# Substitutions in a nanobody against a clostridial ferredoxin-type protein

The target is a 4Fe-4S ferredoxin-type domain-containing protein from Clostridia.

Target sequence: MVIIDNNYCKGCFLCMHYCPKKIIDKSTNINGKGYAVPYIANPEECSNCKTCELICPELAITVEEGDN

Starting nanobody, numbered sequentially rather than by an antibody scheme: QVQLQESGGGLVQAGGSLRLSCAASGRTESVFIMGWFRQAPGKEREFVAAILLEIGLTKYVDSVKGRFTISRDNSKNTVYLEMNSLKPEDTAVYYCGAMDLDYDPSHPYDGYAYWGQGTQVTVSS

Folding the sequences together gives this model.
Amino acid sequence: MVIIDNNYCKGCFLCMHYCPKKIIDKSTNINGKGYAVPYIANPEECSNCKTCELICPELAITVEEGDN
Amino acid sequence: QVQLQESGGGLVQAGGSLRLSCAASGRTESVFIMGWFRQAPGKEREFVAAILLEIGLTKYVDSVKGRFTISRDNSKNTVYLEMNSLKPEDTAVYYCGAMDLDYDPSHPYDGYAYWGQGTQVTVSS
Repeated sequence: MVIIDNNYCKGCFLCMHYCPKKIIDKSTNINGKGYAVPYIANPEECSNCKTCELICPELAITVEEGDN
Repeated sequence: QVQLQESGGGLVQAGGSLRLSCAASGRTESVFIMGWFRQAPGKEREFVAAILLEIGLTKYVDSVKGRFTISRDNSKNTVYLEMNSLKPEDTAVYYCGAMDLDYDPSHPYDGYAYWGQGTQVTVSS
């Protein structure tokens, strides 16, 4: 399961660009700091690779293993 | 690539109003959010308001809700900040910023890739 804390996000979208499953997209939400934020479009297709967690410069993303 | 020019700042008495403008020029077709930020002396730049240009969705910091209105003129790539019921604590340099849809490796850590030079707003009591 991919958890995004929108309050830390600065809208760089590195997580979207580097997701191998292409399941992260731009949302229409603007957080309290004025940034557009990502969302997980197809969470069931996540491979738990943790690329998005590792690439996020704001440490806004946590990948927790859920059901396989 | 994208240039932003603010205007409309000035000196105004508390309770007064100002309208700021930010004109975007250059390669603006991929700009999807424009926003206003402000910075008082000795403080960090803080978010004020933003607008999602395609659909007009807006977001405000709580301290300006009901007093400030962000709007857009897409035919000229211009956004406005109408500031009403101004308070001395609104005194700051106001900056316009823009987020671009296209990934730019020269600015990989912050979605606001483009900034104006700022316009001073001073609210006297």

None of these binders was made or tested, and all structures and binding effects are computed.

## Trial 1: G111A

The reference, meaning the best design so far, is initially the starting nanobody. Its CDR3 residue G111 forms a backbone-to-backbone hydrogen bond with target K10.

In this binder, G111A is predicted to reduce binding, and it is discarded. The variant cannot be placed reliably on the target. Glycine probably permits a close approach or a backbone shape that even a methyl group disturbs.

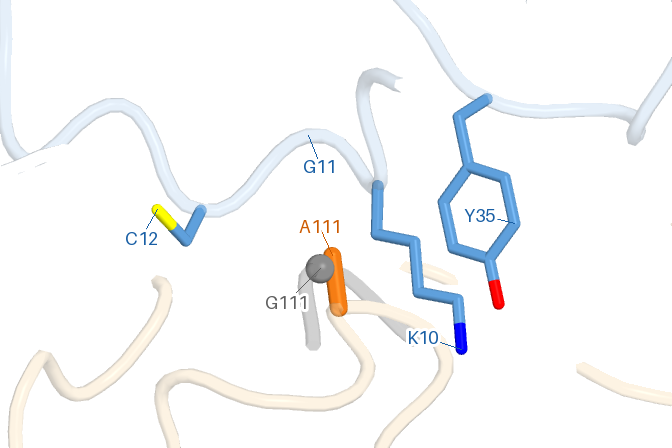
G111A near target K10, G11, C12 and Y35, with the old side chain in gray, the new one in orange and target residues in blue. These views use one predicted model apiece and draw its polar contacts as dashes; some don't hold up in repeat predictions, and the text doesn't count them.

## Trial 2: F32M/P108Y/Y112W

In CDR1, F32 rests against target A36. In CDR3, P108 grazes target C12 and L14, while Y112 hydrogen-bonds to the backbone of target G34 and packs against G34 and Y35.

With F32M/P108Y/Y112W in place, the binder is expected to underperform the reference, which stays. No dependable binding mode emerges. Losing the Y112 hydroxyl or crowding CDR3 with larger rings could be responsible, but these effects are not separated from F32M.

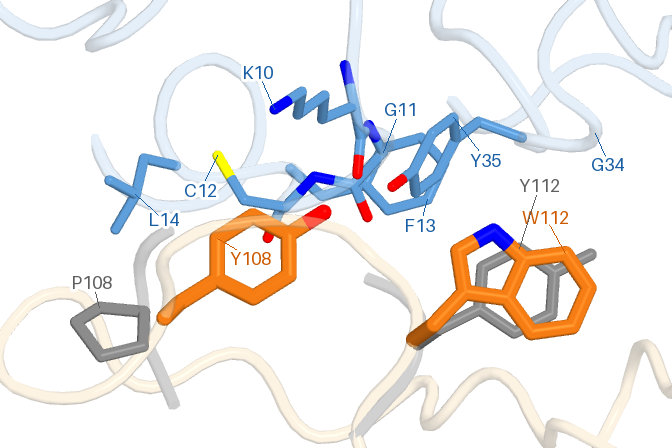
Y112W and P108Y, overlaid on the earlier pose, near target K10 to L14, G34 and Y35.

## Trial 3: I33L/L52F/G111D

I33 in CDR1 contacts target I30 and A36, L52 in CDR2 contacts target T28, and G111 bonds to the target K10 backbone.

The predicted effect of I33L/L52F/G111D on affinity is detrimental, and the set is dropped. The arrangement of the complex is uncertain. Given trial 1, replacing the glycine is a plausible cause, though the other substitutions may contribute.

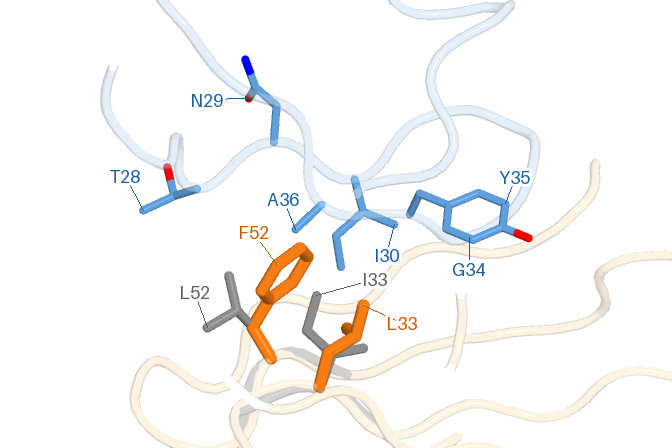
L52F and I33L, overlaid on the earlier pose, near target T28 to I30 and G34 to A36.

## Trial 4: L52M

L52 lies against T28, in one of the target's loops.

Predicted affinity improves with L52M, and this variant becomes the reference. M52 keeps the contact with target T28 and also reaches N29 and I30. Its longer, unbranched side chain probably follows the loop surface more closely while remaining nonpolar.

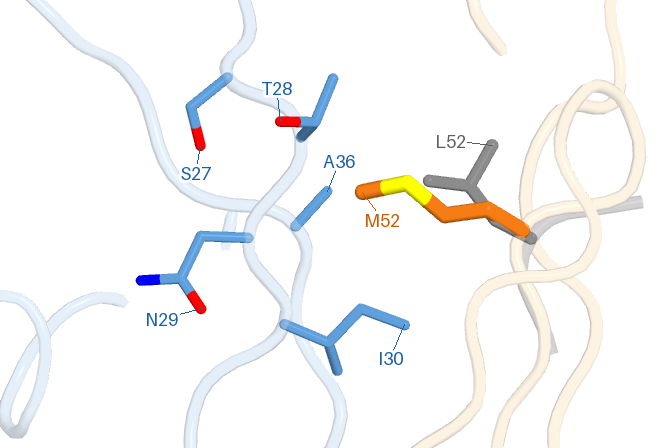
L52M near target S27 to I30 and A36.

## Trial 5: Y103W/P108F/Y112S

All three positions are in CDR3. Y103 packs against L14 in a target helix, P108 lightly touches target C12 and L14, and Y112 engages target G34 and Y35.

Y103W/P108F/Y112S yields a much looser predicted binder and is not retained. No convincing complex is obtained. Serine is probably too short to replace the tyrosine's packing and hydrogen bond, and the two larger rings may also fit poorly.

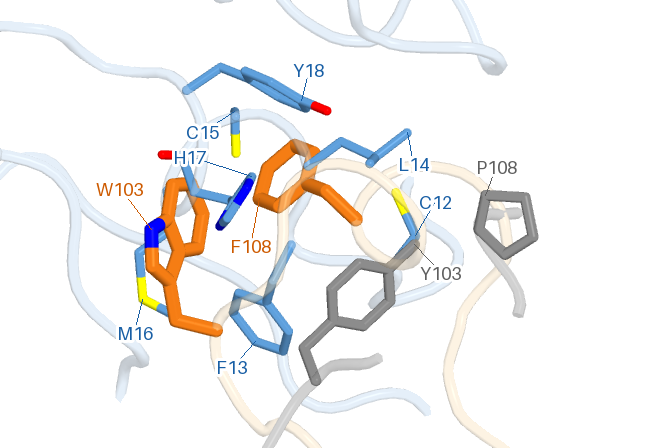
Y103W and P108F, overlaid on the earlier pose, near target C12 to Y18.

## Trial 6: I33Y

I33 makes nonpolar contacts with target I30 and A36.

Once I33Y is introduced, the binder is predicted to become weaker, so the reference stands. Its position on the target is no longer well defined. The space beside target I30 and A36 is probably too small for a tyrosine ring.

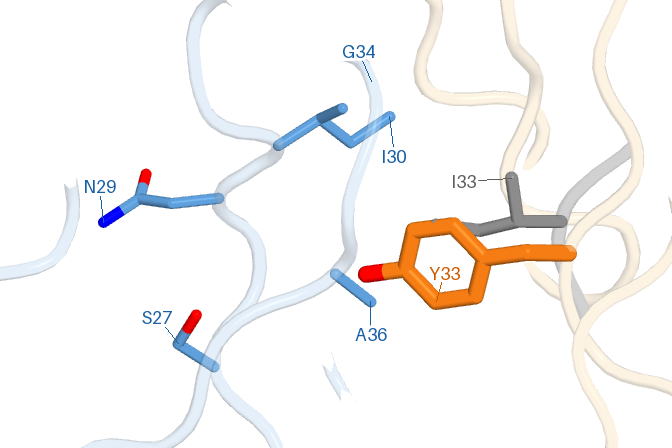
I33Y near target S27, N29, I30, G34 and A36.

## Trial 7: I33V/L57M/D104P

I33 contacts target I30 and A36, and L57 in CDR2 also lies on I30. D104 in CDR3 has no persistent contact.

In this binder, I33V/L57M/D104P boosts predicted binding, and all three substitutions are carried forward. V33 only brushes target A36, M57 covers N29 as well as I30, and P104 still has no persistent contact. Elsewhere, M52 gains target A36, L101 gains target F13 and a backbone hydrogen bond to H17, and Y109 loses target L14. The smaller valine may make room for M52, and proline may stiffen CDR3, but no single substitution can be credited.

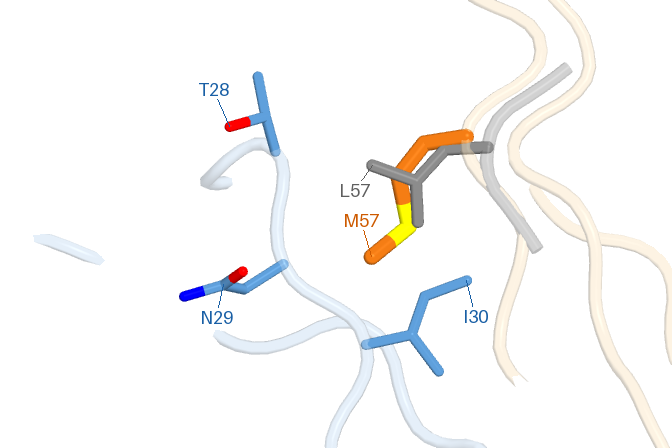
L57M near target T28, N29 and I30.

## Trial 8: D102N

D102 in CDR3 makes no lasting contact with the target.

With D102N in place, the binder is predicted to roughly match the reference, which is kept. N102 likewise stays off the target, so the charge here probably matters little.

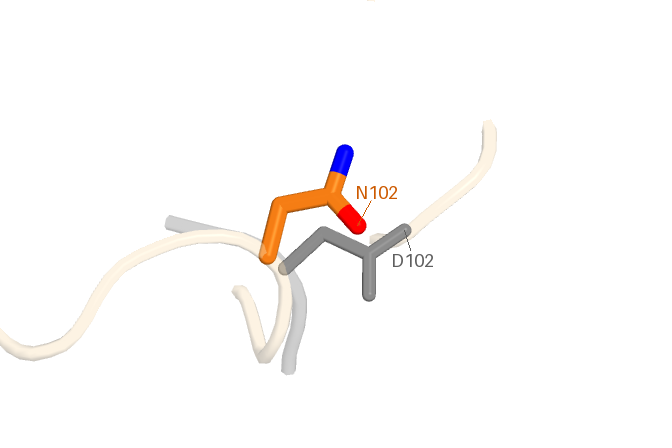
D102N, with no target residue close enough to be drawn.

## Trial 9: V33T/K59Q/Y112N

V33 grazes target A36, K59 in CDR2 packs against target I30, and Y112 contacts target Y35 and bonds to the G34 backbone.

The expected effect of V33T/K59Q/Y112N on affinity is unfavorable, and the variant is set aside. T33 lightly touches target I30 and A36, and Q59 keeps its packing while adding a hydrogen bond to the I30 backbone. N112 loses the bond to target G34 and only skims Y35. That loss may outweigh the new bond from Q59.

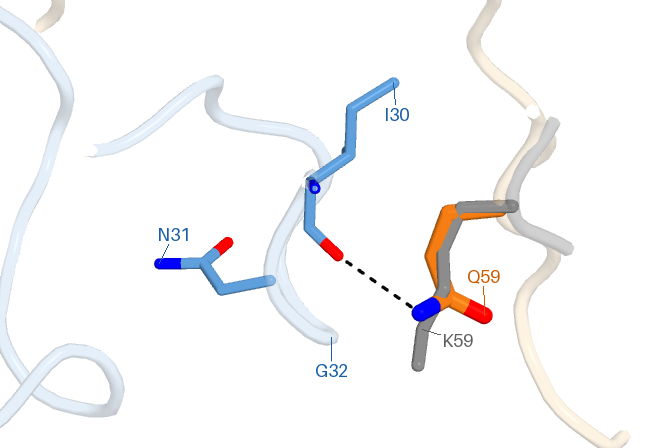
K59Q near target I30, N31 and G32.

## Trial 10: M52R/I55E/L101R

M52 spans target T28, N29, I30 and A36, and I55 in CDR2 contacts T28. L101 in CDR3 packs against target F13 and K26 and makes a backbone hydrogen bond to H17.

Predicted affinity is severely compromised by M52R/I55E/L101R, and the reference is unchanged. R52 bonds to the target S27 backbone and retains T28 and I30, but E55 makes only slight contact with T28. R101 trades the leucine's contacts for a backbone hydrogen bond to target K26. F32 also loses target F13, while Y109 regains L14. The new polar contacts apparently cannot compensate for the nonpolar packing lost to three charged side chains.

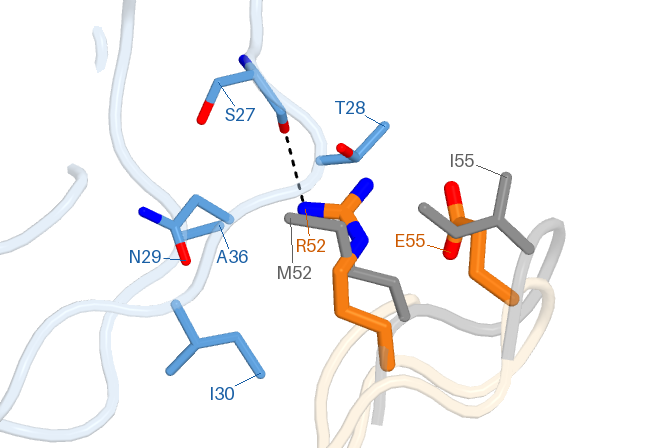
M52R and I55E near target S27 to I30 and A36.

## Trial 11: Y109F/D110S/Y112F

In CDR3, Y109 rests on target P57, D110 packs against and hydrogen-bonds to target Y35, and Y112 engages target G34 and Y35.

Y109F/D110S/Y112F is predicted to give a far looser binder and is discarded. The variant has no reliable docked position. Both rings remain, but their hydroxyls and the D110 carboxylate are gone, suggesting that at least one of these polar groups helps seat CDR3.

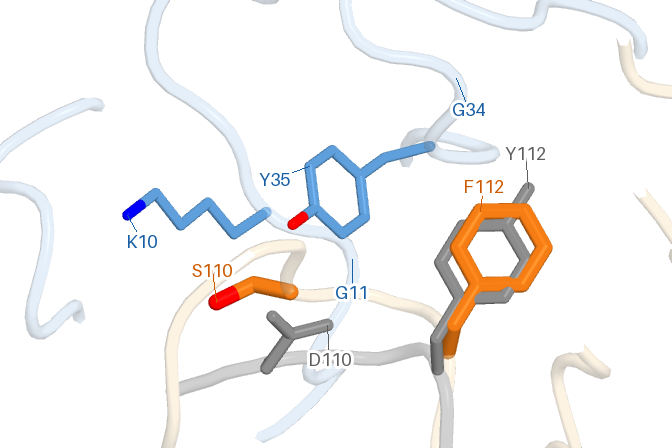
D110S and Y112F, overlaid on the earlier pose, near target K10, G11, G34 and Y35.

## Trial 12: I51F/I55N/Y109Q

In CDR2, I51 brushes target I30 and I55 packs against target T28. Y109 lies on target P57.

Once I51F/I55N/Y109Q is introduced, the binder is expected to be weaker, and the set is not kept. F51 has no stable contact, N55 grazes target T28, and Q109 only skims target K10, P57 and E58. E54 gains a salt bridge with target K26 and L101 reaches target M16, but M52 loses target N29 and A36. Poorer packing at positions 55 and 109 is one likely explanation.

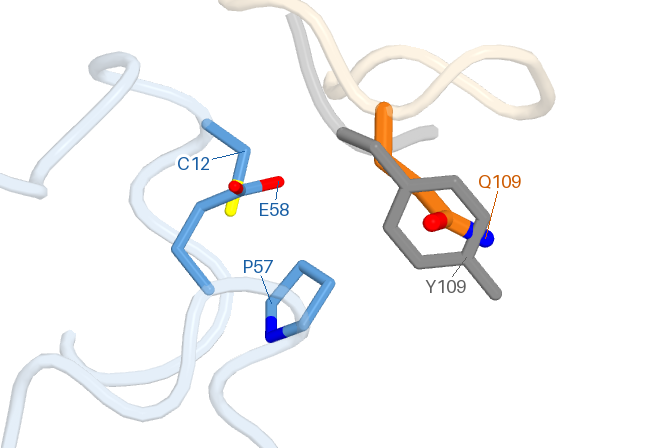
Y109Q near target C12, P57 and E58.

## Trial 13: A50F/Y112E

A50 in CDR2 sits against target I30, and Y112 lies across target G34 and Y35.

In this binder, A50F/Y112E sharply reduces predicted binding, and both substitutions are dropped. The complex cannot be modelled with confidence. Phenylalanine may collide with target I30, and glutamate cannot reproduce the tyrosine's ring or donate its hydrogen bond. Either could account for the result.

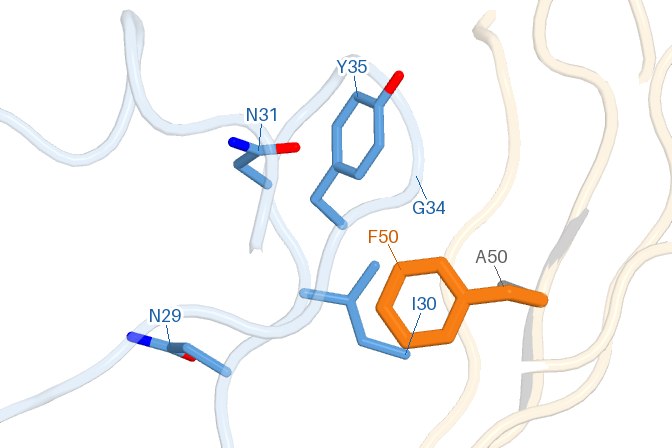
A50F, overlaid on the earlier pose, near target N29 to N31, G34 and Y35.

## Trial 14: E54D/H107Y

Neither E54 in CDR2 nor H107 in CDR3 contacts the target consistently.

With E54D/H107Y in place, the binder is predicted to outperform the reference and replaces it. D54 forms a salt bridge with K26 on a target strand, while Y107 makes no lasting contact. K59 gains target N31, L101 gains target M16 and P104 gains target H17, although M52 loses target N29 and A36. The shorter acid may hold its charge more steadily beside the lysine, but an indirect contribution from Y107 cannot be excluded.

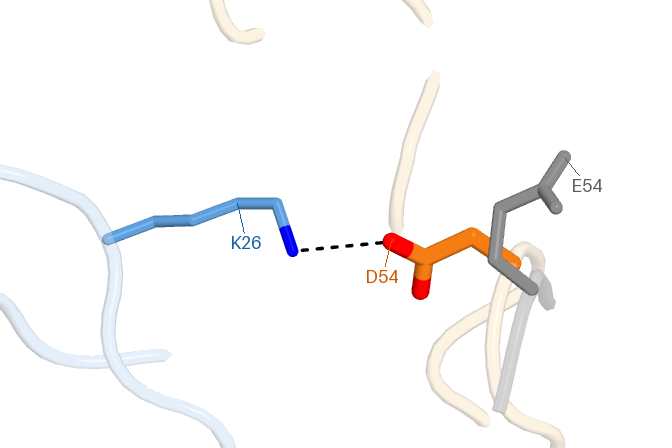
E54D near target K26.

## Trial 15: K59W/D110M/G111D

K59 packs against target I30 and N31. D110 hydrogen-bonds to target Y35, and G111 to the target K10 backbone.

The computed effect of K59W/D110M/G111D on affinity is strongly detrimental, so the reference remains. No trustworthy binding mode is found, as with the earlier replacements of G111. Loss of the D110 hydrogen bond and the bulk of tryptophan may add to the penalty.

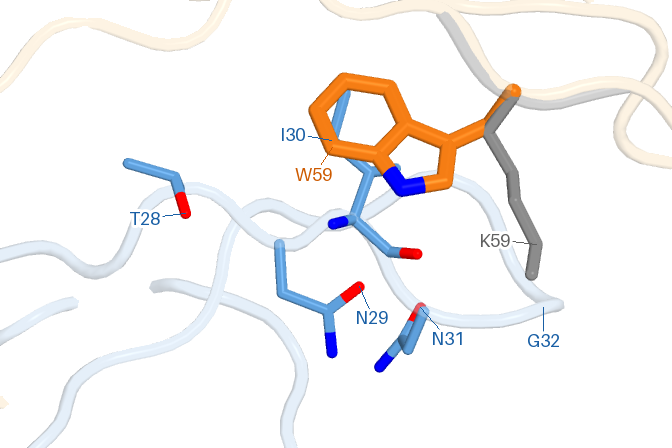
K59W, overlaid on the earlier pose, near target T28 to G32.

## Trial 16: D54S/D110I

D54 pairs with target K26, and D110 both packs against and hydrogen-bonds to target Y35.

Predicted affinity is compromised by D54S/D110I, and the variant is not adopted. S54 has no persistent contact, I110 keeps the packing on target Y35 without the hydrogen bond, and K59 loses target N31. At least one of the two carboxylates therefore appears to matter.

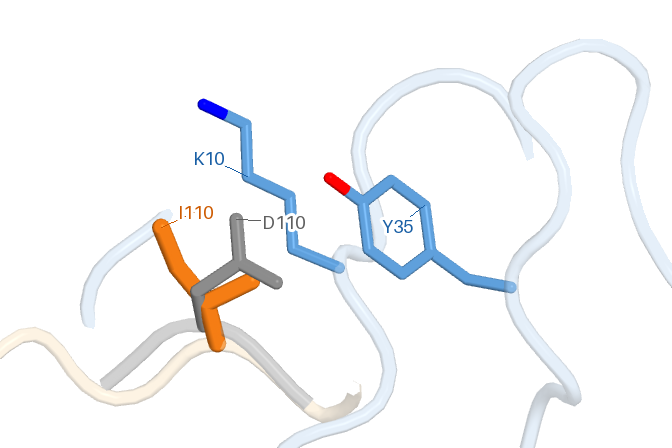
D110I near target K10 and Y35.

## Final design

The best design is the trial 14 variant, which carries I33V/L52M/E54D/L57M/D104P/H107Y. It is predicted to bind far better than the starting nanobody, and its interface is modelled with confidence.

Final sequence: QVQLQESGGGLVQAGGSLRLSCAASGRTESVFVMGWFRQAPGKEREFVAAIMLDIGMTKYVDSVKGRFTISRDNSKNTVYLEMNSLKPEDTAVYYCGAMDLDYPPSYPYDGYAYWGQGTQVTVSS

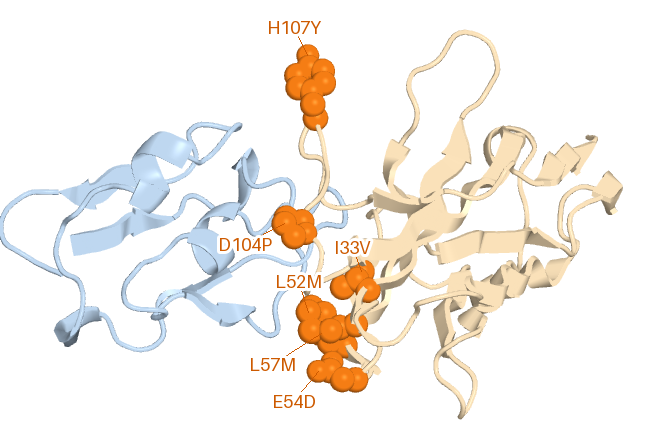
The final complex, with the target in pale blue, the binder in pale orange and side chains that differ from the start as orange spheres.

## What the predictions favor

The target loop from T28 to A36 favors close, largely nonpolar packing. Binder A50, M52, I55, M57 and the aliphatic stem of K59 cover target T28 and I30, while framework F47 lies on target G32 to G34 and M99 on G11, Y35 and A36. Flexible methionine suits position 52, and a small aliphatic residue suits position 33.

In CDR3, the predictions favor keeping D110, G111 and Y112, which hydrogen-bond to target Y35, K10 and G34, respectively. Every variant altering one of them is predicted to bind less well, although only G111 is changed in isolation.

Around target F13 to H17 and P57, the favored design presents hydrophobic side chains and rings: F32, L101, P104 and Y109. Aspartate at binder position 54 complements target K26, while position 102 tolerates either aspartate or asparagine.

The predictions argue against tyrosine at position 33 and a side chain at 111. Less directly, from combined substitutions, they disfavor large rings at 50, 52 and 108, and charged or polar replacements for the packing residues at 52, 55, 101 and 109.